Tuning a minibinder against a bacterial flavodoxin-like protein

The target is a bacterial flavodoxin-like domain-containing protein, and the binder is a 77-residue minibinder with three helices. All structures here are modelled, and all effects on binding are predicted from them rather than measured.

Target sequence: MNFVILYGTESGNAETVADDLVDELSADNDVQSIDMTDVELDTLTADAFYLVVCSTHGDGGLPASAVPFAEVLDAEQPDLTGIRYAMFGLGDSSYETYSRGSERIDERLTALGATRVGDYGRHDASDGSLPNDTALEWVRNLVAGLDADADADADLDDVAAVAR

Starting design: SYEEELRAYLRRILENQHEWLEYRLRRARARRGEEGGEEAVRRAEEQLARAEELMRQYYEGGDAERILAELRRMFQS

This is the structural model for those sequences.
């Protein structure tokens, strides 16, 4: 498949997660990653599957590199019908604002017509796990579901969602 | 006791965060020649230095809950 990872980061955690996802997926796929601050909306295409990786800054805010992306989405209001993406967020479940940074991007994409595929992946800083371990497990489950959907012409196969 | 358990948990989180930030720095250095690579290295160095300062505060008997909260915010960012 053709994967494009869009990452939004404040301190570099989401960028490093995106790098690890590139390494994981590149053996069998065409994969690139792009900082959200560098995304140009006219390059978004239905020929790619998007992985959106976004951290949470402060009290539930967007990380710095995601701010320009959110602003351009708000200003231009593109029609994202046909765009497919999966969402992965960094957060801390001990706060009410858990993963709200990534949720702010997810809400914009969905409101503009994009389709979120698979389970919303979330790393939780409160449990001491490493962000890349969580992301790699999430993406492996996502890709397994995508492969099963691609094999089904009549949508006869159920792909078990990882409920977590 | 609760206090012993909290400090043991904080130490584990500090060690895991330190390991993650060392990994990040290693990744950034390997990609230094790419566009933005020197910025990524500087950012990783700053975050590692901050985590090491929090570890120092922990060993000097600093407030465990405050240190843990700051580490978690760094990790989610």
């Amino acid at each position: 498949m053709n994967f494009v990872i869009l990452y939004g980061t404040e301190s570099g955690n989401a960028e490093t997660v995106a790098d690890d996802l590139v390494d994981e997926l590149s053996a069998d796929n065409d994969v690139q990653s792009i900082d959200m601050t560098d995304v140009e909306l006219d390059t978004l295409t239905a020929d790619a599957f998007y992985l959106v990786v976004c951290s949470t800054h402060g009290d539930g805010g967007l990380p710095a590199s995601a701010v320009p992306f959110a602003e351009v989405l708000d200003a231009e209001q593109p029609d994202l019908t046909g765009i497919r993406y999966a969402m992965f967020g960094l957060g801390d479940s001990s706060y009410e604002t858990y993963s709200r940074g990534s949720e702010r991007i997810d809400e914009r994409l969905t409101a503009l017509g994009a389709t979120r595929v698979g389970d919303y992946g979330r790393h939780d800083a409160s449990d001491g796990s490493l962000p890349n371990d969580t992301a790699l497990e999430w993406v492996r489950n996502l890709v397994a579901g995508l492969d099963a959907d691609a094999d089904a012409d009549a949508d006869l196969d159920d792909v078990a969602a990882v409920a977590r | 006791s609760y206090e012993e358990e909290l400090r043991a948990y904080l130490r584990r989180i500090l060690e895991n965060q330190h390991e993650w930030l060392e990994y990040r720095l290693r990744r950034a250095r390997a990609r230094r020649g790419e566009e933005g690579g020197e910025e990524a290295v500087r950012r990783a160095e700053e975050q590692l230095a901050r985590a090491e300062e929090l570890m120092r505060q922990y060993y000097e008997g600093g407030d465990a809950e405050r240190i843990l909260a700051e580490l978690r915010r760094m990790f989610q960012s």

The binder's first helix lays Trp20, Tyr23, Arg24 and Arg27 along the target's helical stretch from Asn13 to Asp23. Its second helix reaches the target through Arg43, while the end of its third helix and its tail sit among the target loops carrying Glu10, Thr56 and Asp92. Each mutant is made from the running best, initially this design, and compared with it.

1. Alanine in place of the binder's Arg43 is expected to hurt. The arginine, on the second helix, rests against target Ser11 and forms a salt bridge with Glu15. Alanine has neither the reach nor the charge for that pairing, a likely reason for the loss, though the mutant's placement is too uncertain to show its contacts. Arg43 stays.

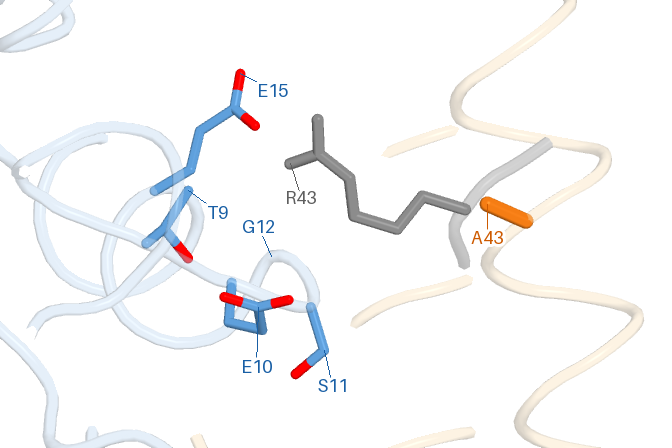
Alanine in place of Arg43 near target Ser11 and Glu15, with the old side chain gray, the new one orange and target residues blue. Throughout, dashed lines are the polar contacts of just the one model drawn; the description keeps to bonds found in a majority of the models.

2. With arginine in place of Ile13 and proline in place of Arg31, predicted binding is improved. On the first helix, Ile13 only grazes target Asp127 and Gly128, whereas Arg13 forms a salt bridge with Asp92 and lies against Ala125 and Ser126. In the binder's loop, Pro31 gives up a salt bridge to target Asp19, and binder Arg72 also loses its bridge to Asp92. The new arginine plausibly outweighs these losses, but this mutant cannot separate the two substitutions. Both are carried forward.

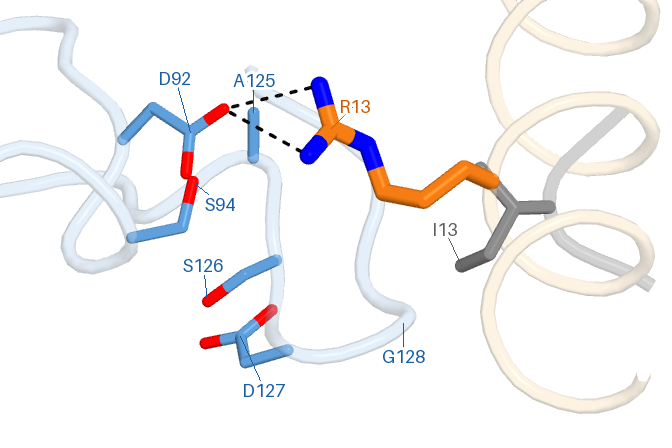
Arginine in place of Ile13, with target Asp92 and Ala125 through Gly128.

3. Valine in place of Asn16 makes the modelled interaction stronger. In the running best, this first-helix asparagine sits against target Gly128, and valine does the same, so the contacts do not explain the gain. A small nonpolar side chain may simply suit the surface of a glycine better than an amide does. Val16 is kept.

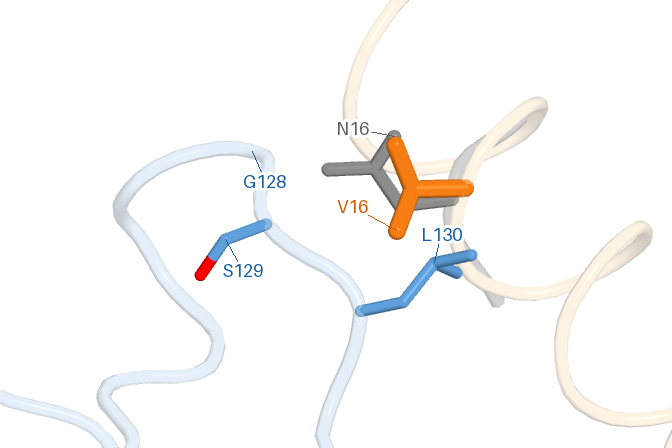
Valine in place of Asn16, beside target Gly128, Ser129 and Leu130.

4. Arginine in place of Tyr23 sharply reduces predicted binding. The first-helix tyrosine lies across target Thr16 and Asp20 and hydrogen-bonds to the latter. Arginine might seem a natural partner for an aspartate, yet the mutant cannot be placed reliably on the target. The ring's flat packing surface probably supplies something that charge cannot, and Tyr23 remains.

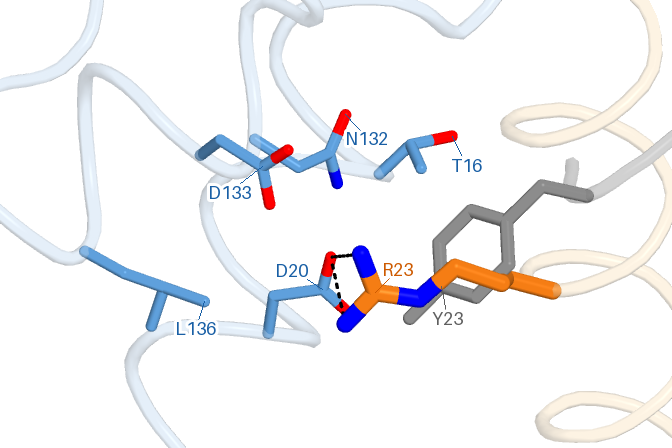
Arginine in place of Tyr23, near target Thr16, Asp20 and Asn132.

5. With glutamate in place of Arg27, the modelled interface deteriorates badly. From the first helix, Arg27 forms salt bridges with target Asp20 and Asp23, hydrogen-bonds to the backbone of Asp19 and touches Thr16. No dependable bound arrangement emerges for the mutant, but a negative charge would presumably be repelled by this acidic patch. The running best keeps its arginine.

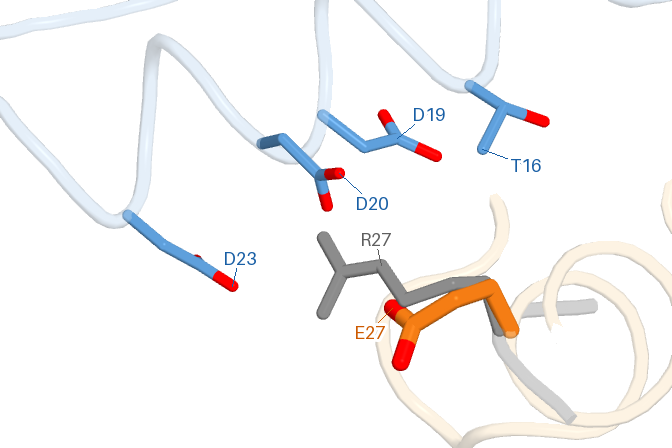
Glutamate in place of Arg27, laid onto the earlier design's pose, with target Asp19, Asp20 and Asp23.

6. Threonine in place of Gln76 leaves predicted binding essentially unchanged. At the end of the third helix, glutamine hydrogen-bonds to the backbone of target Gly58 and leans on Tyr95. The shorter threonine retains only the Tyr95 contact, which suggests that the hydrogen bond adds little in this design. Gln76 stays.

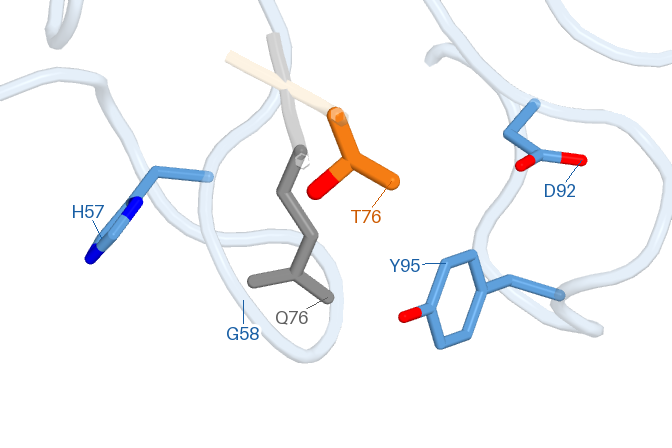
Threonine in place of Gln76, with target His57, Gly58, Asp92 and Tyr95.

7. Glutamine in place of Arg13 makes the modelled interaction weaker. Glutamine hydrogen-bonds to the backbone of target Ser126, but the arginine's salt bridge to Asp92 and its bond to the backbone of Ala125 are gone. New contacts elsewhere, including a bridge from binder Arg32 to target Asp23, do not make up the difference. This points to a role for the positive charge, and Arg13 is retained.

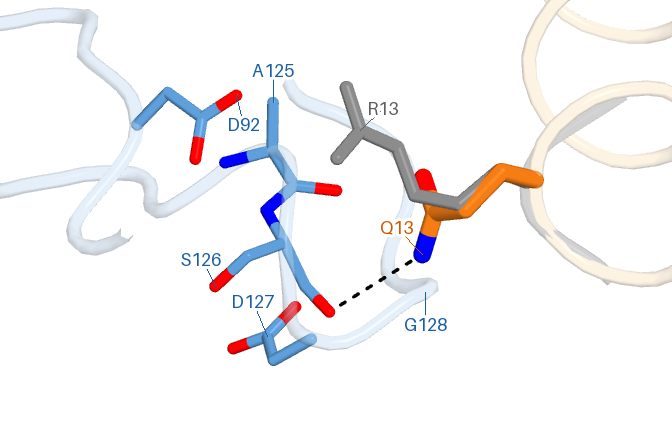
Glutamine in place of Arg13, near target Asp92, Ala125 and Ser126.

8. Serine in place of Phe75 is expected to help. In the running best, this third-helix phenylalanine has no stable contact with the target, and serine only brushes target Asn13, Asp92 and Ala125. More happens nearby, where the backbone of binder Arg73 gains a hydrogen bond to target Tyr95 and that of Gln76 pairs with the backbone of target Thr56. Binder Gln47 also takes over from Arg43 against target Ser11. Removing the bulky ring may let the helix end settle more closely. Ser75 joins the running best.

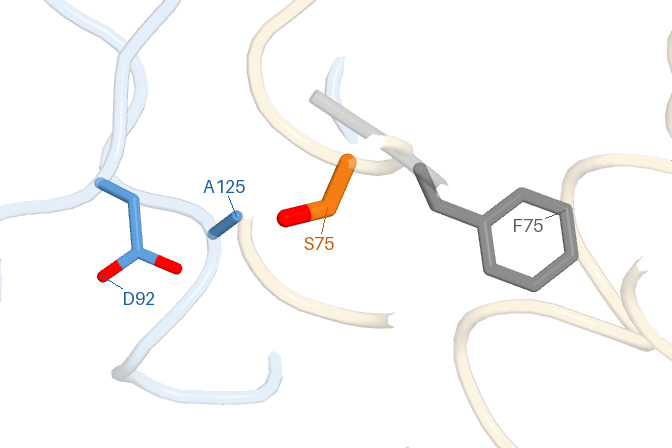
Serine in place of Phe75, with target Asp92 and Ala125.

9. With histidine in place of Arg13, predicted binding is reduced. Histidine hydrogen-bonds to the backbones of target Ser126 and Gly128 but makes no salt bridge with Asp92. Like glutamine, it is shorter than arginine, and it is mostly uncharged at neutral pH. Backbone bonds again seem a poor trade for the charge pair, so Arg13 stays.

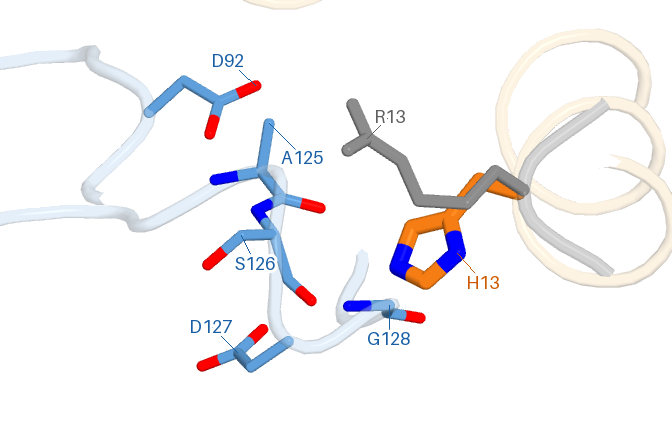
Histidine in place of Arg13, near target Asp92, Ser126 and Gly128.

10. Leucine in place of Arg27, together with isoleucine in place of Arg72, is expected to hurt a great deal. Arg27 serves the target's Asp19, Asp20 and Asp23, while Arg72, on the third helix, hydrogen-bonds to target Ser94 and lies against Tyr95. Nonpolar side chains cannot reproduce those polar bonds, and the mutant has no trustworthy pose. The glutamate result makes position 27 a suspect, but the share of each substitution is unknown. Neither is kept.

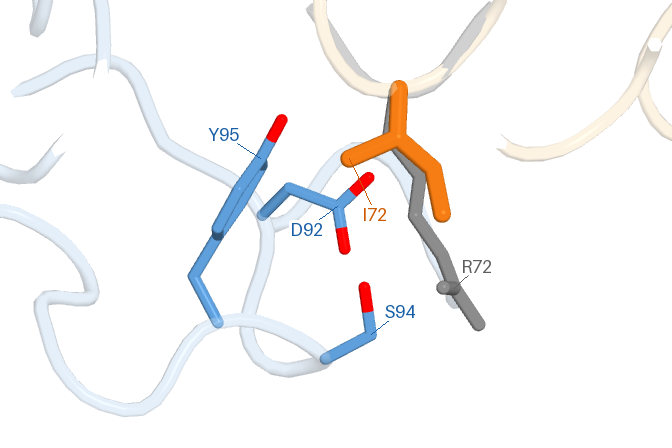
Isoleucine in place of Arg72, laid onto the earlier design's pose, with target Asp92, Ser94 and Tyr95.

11. Alanine in place of Ser77 weakens the modelled interaction. The binder's terminal serine uses its backbone to hydrogen-bond with target Glu10 and Ser55. Alanine keeps Glu10 but trades Ser55 for Ser11, and the backbone bonds from binder Arg73 and Gln76 to target Tyr95 and Thr56 disappear. The hydroxyl may help position the whole tail, and Ser77 remains.

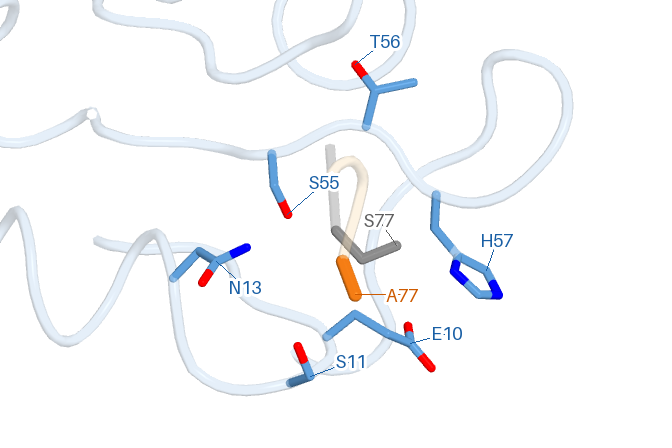
Alanine in place of Ser77, among target Glu10, Ser11, Ser55 and Thr56.

12. With alanine in place of Arg13 and asparagine in place of Arg24, the modelled interface deteriorates. Ala13 has no lasting target contact, although binder Arg72 picks up the bridge to target Asp92. On the first helix, Arg24 hydrogen-bonds to target Asn13 and the backbone of Ser11 while covering Gly12 and Thr16, whereas asparagine manages only a bond to Thr16. Either shortening could account for the result, and both arginines stay.

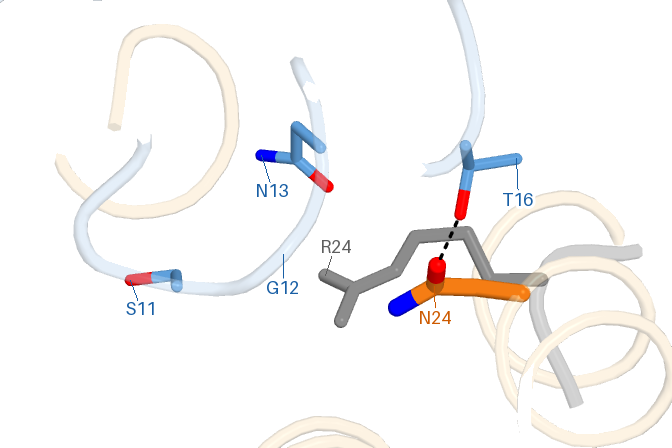
Asparagine in place of Arg24, with target Ser11, Gly12, Asn13 and Thr16.

13. Lysine in place of Arg12 leaves predicted binding about the same. Neither side chain engages the target consistently from this first-helix position, so exchanging one flexible positive residue for another probably has little to disturb. The running best is unchanged.

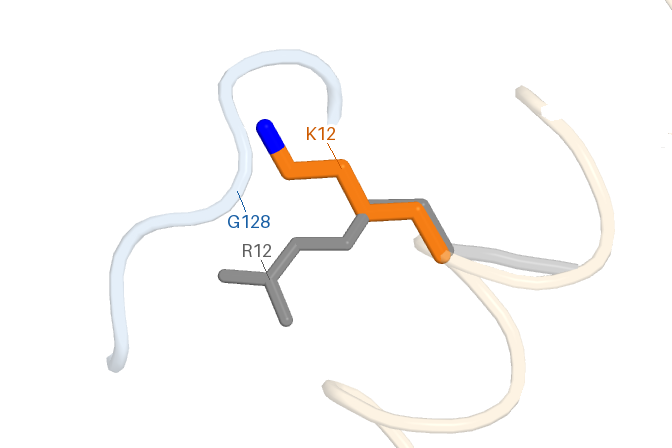
Lysine in place of Arg12, near target Gly128.

14. With phenylalanine in place of Arg12, the modelled interface improves. The ring settles against target Gly128, which binder Val16 also touches, making a contact that neither arginine nor lysine sustains. Glycine leaves its backbone accessible, and a flat ring may cover it well. Phe12 is carried forward, despite the loss of a backbone bond between binder Ser77 and target Glu10.

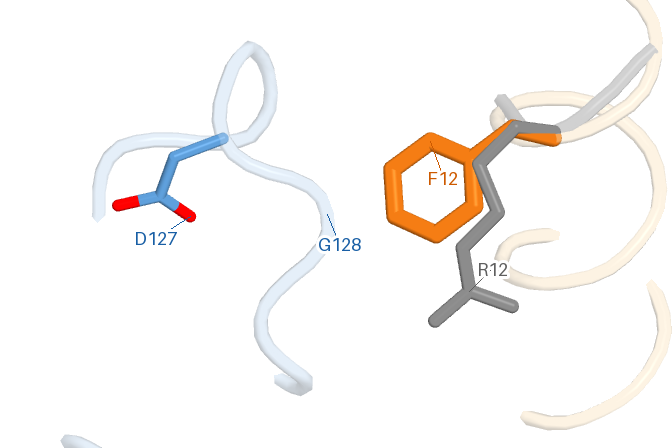
Phenylalanine in place of Arg12, beside target Asp127 and Gly128.

15. Arginine in place of Gln76 makes the modelled interaction much weaker. Arginine keeps most of glutamine's contacts and adds hydrogen bonds to target Thr97 and the backbone of Tyr98. However, the backbone pairing with target Thr56 is lost, as is the bond from binder Ser77 to target His57. The contacts alone do not explain so large a drop. Since threonine was tolerated earlier, the trouble may lie in fitting a larger, charged group among these loops. Gln76 is retained.

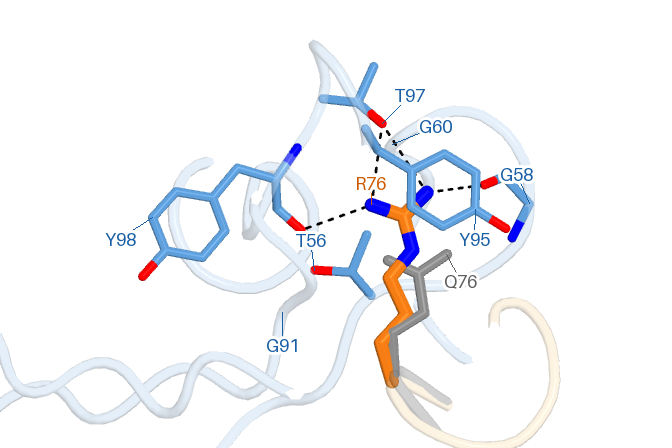
Arginine in place of Gln76, among target Thr56, Gly58, Tyr95, Thr97 and Tyr98.

The overall best is mutant 14, which differs from the start by Phe12, Arg13, Val16, Pro31 and Ser75. Its predicted binding is greatly improved over the starting design, and its interface is modelled with confidence.

Final design: SYEEELRAYLRFRLEVQHEWLEYRLRRARAPRGEEGGEEAVRRAEEQLARAEELMRQYYEGGDAERILAELRRMSQS

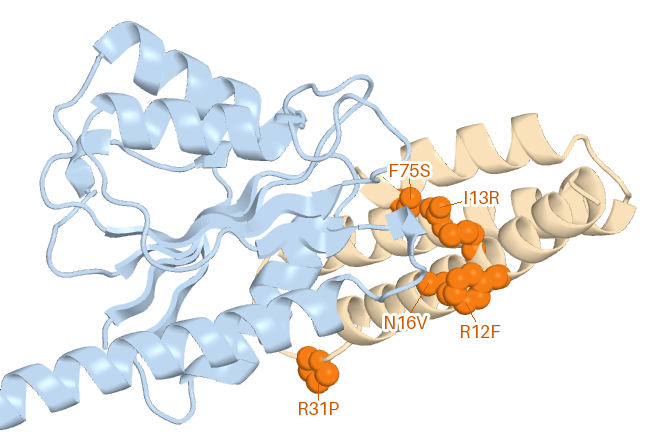
The whole final complex, with the target pale blue, the binder pale orange and the side chains that differ from the start shown as orange spheres.

Against this target, the predictions favor arginines that reach its acidic residues: binder position 27 for Asp20 and Asp23, position 13 for Asp92 and position 43 for Glu15. Along the target helix, they favor tyrosine over arginine at binder position 23. The binder's Trp20 and Arg24 also make broad contacts there, though the first was never varied and the second only in a pair. Over target Gly128, nonpolar side chains are preferred, with phenylalanine at binder position 12 and valine at 16.

At the binder's C-terminal end, the predictions favor modest polar residues that appear to let the backbone meet the target's loops: serine at 75 and 77, and glutamine or perhaps threonine at 76. The choices to avoid are a negative charge at 27, shorter uncharged residues at 13 or 43, a bulky ring at 75, alanine at 77 and arginine at 23 or 76.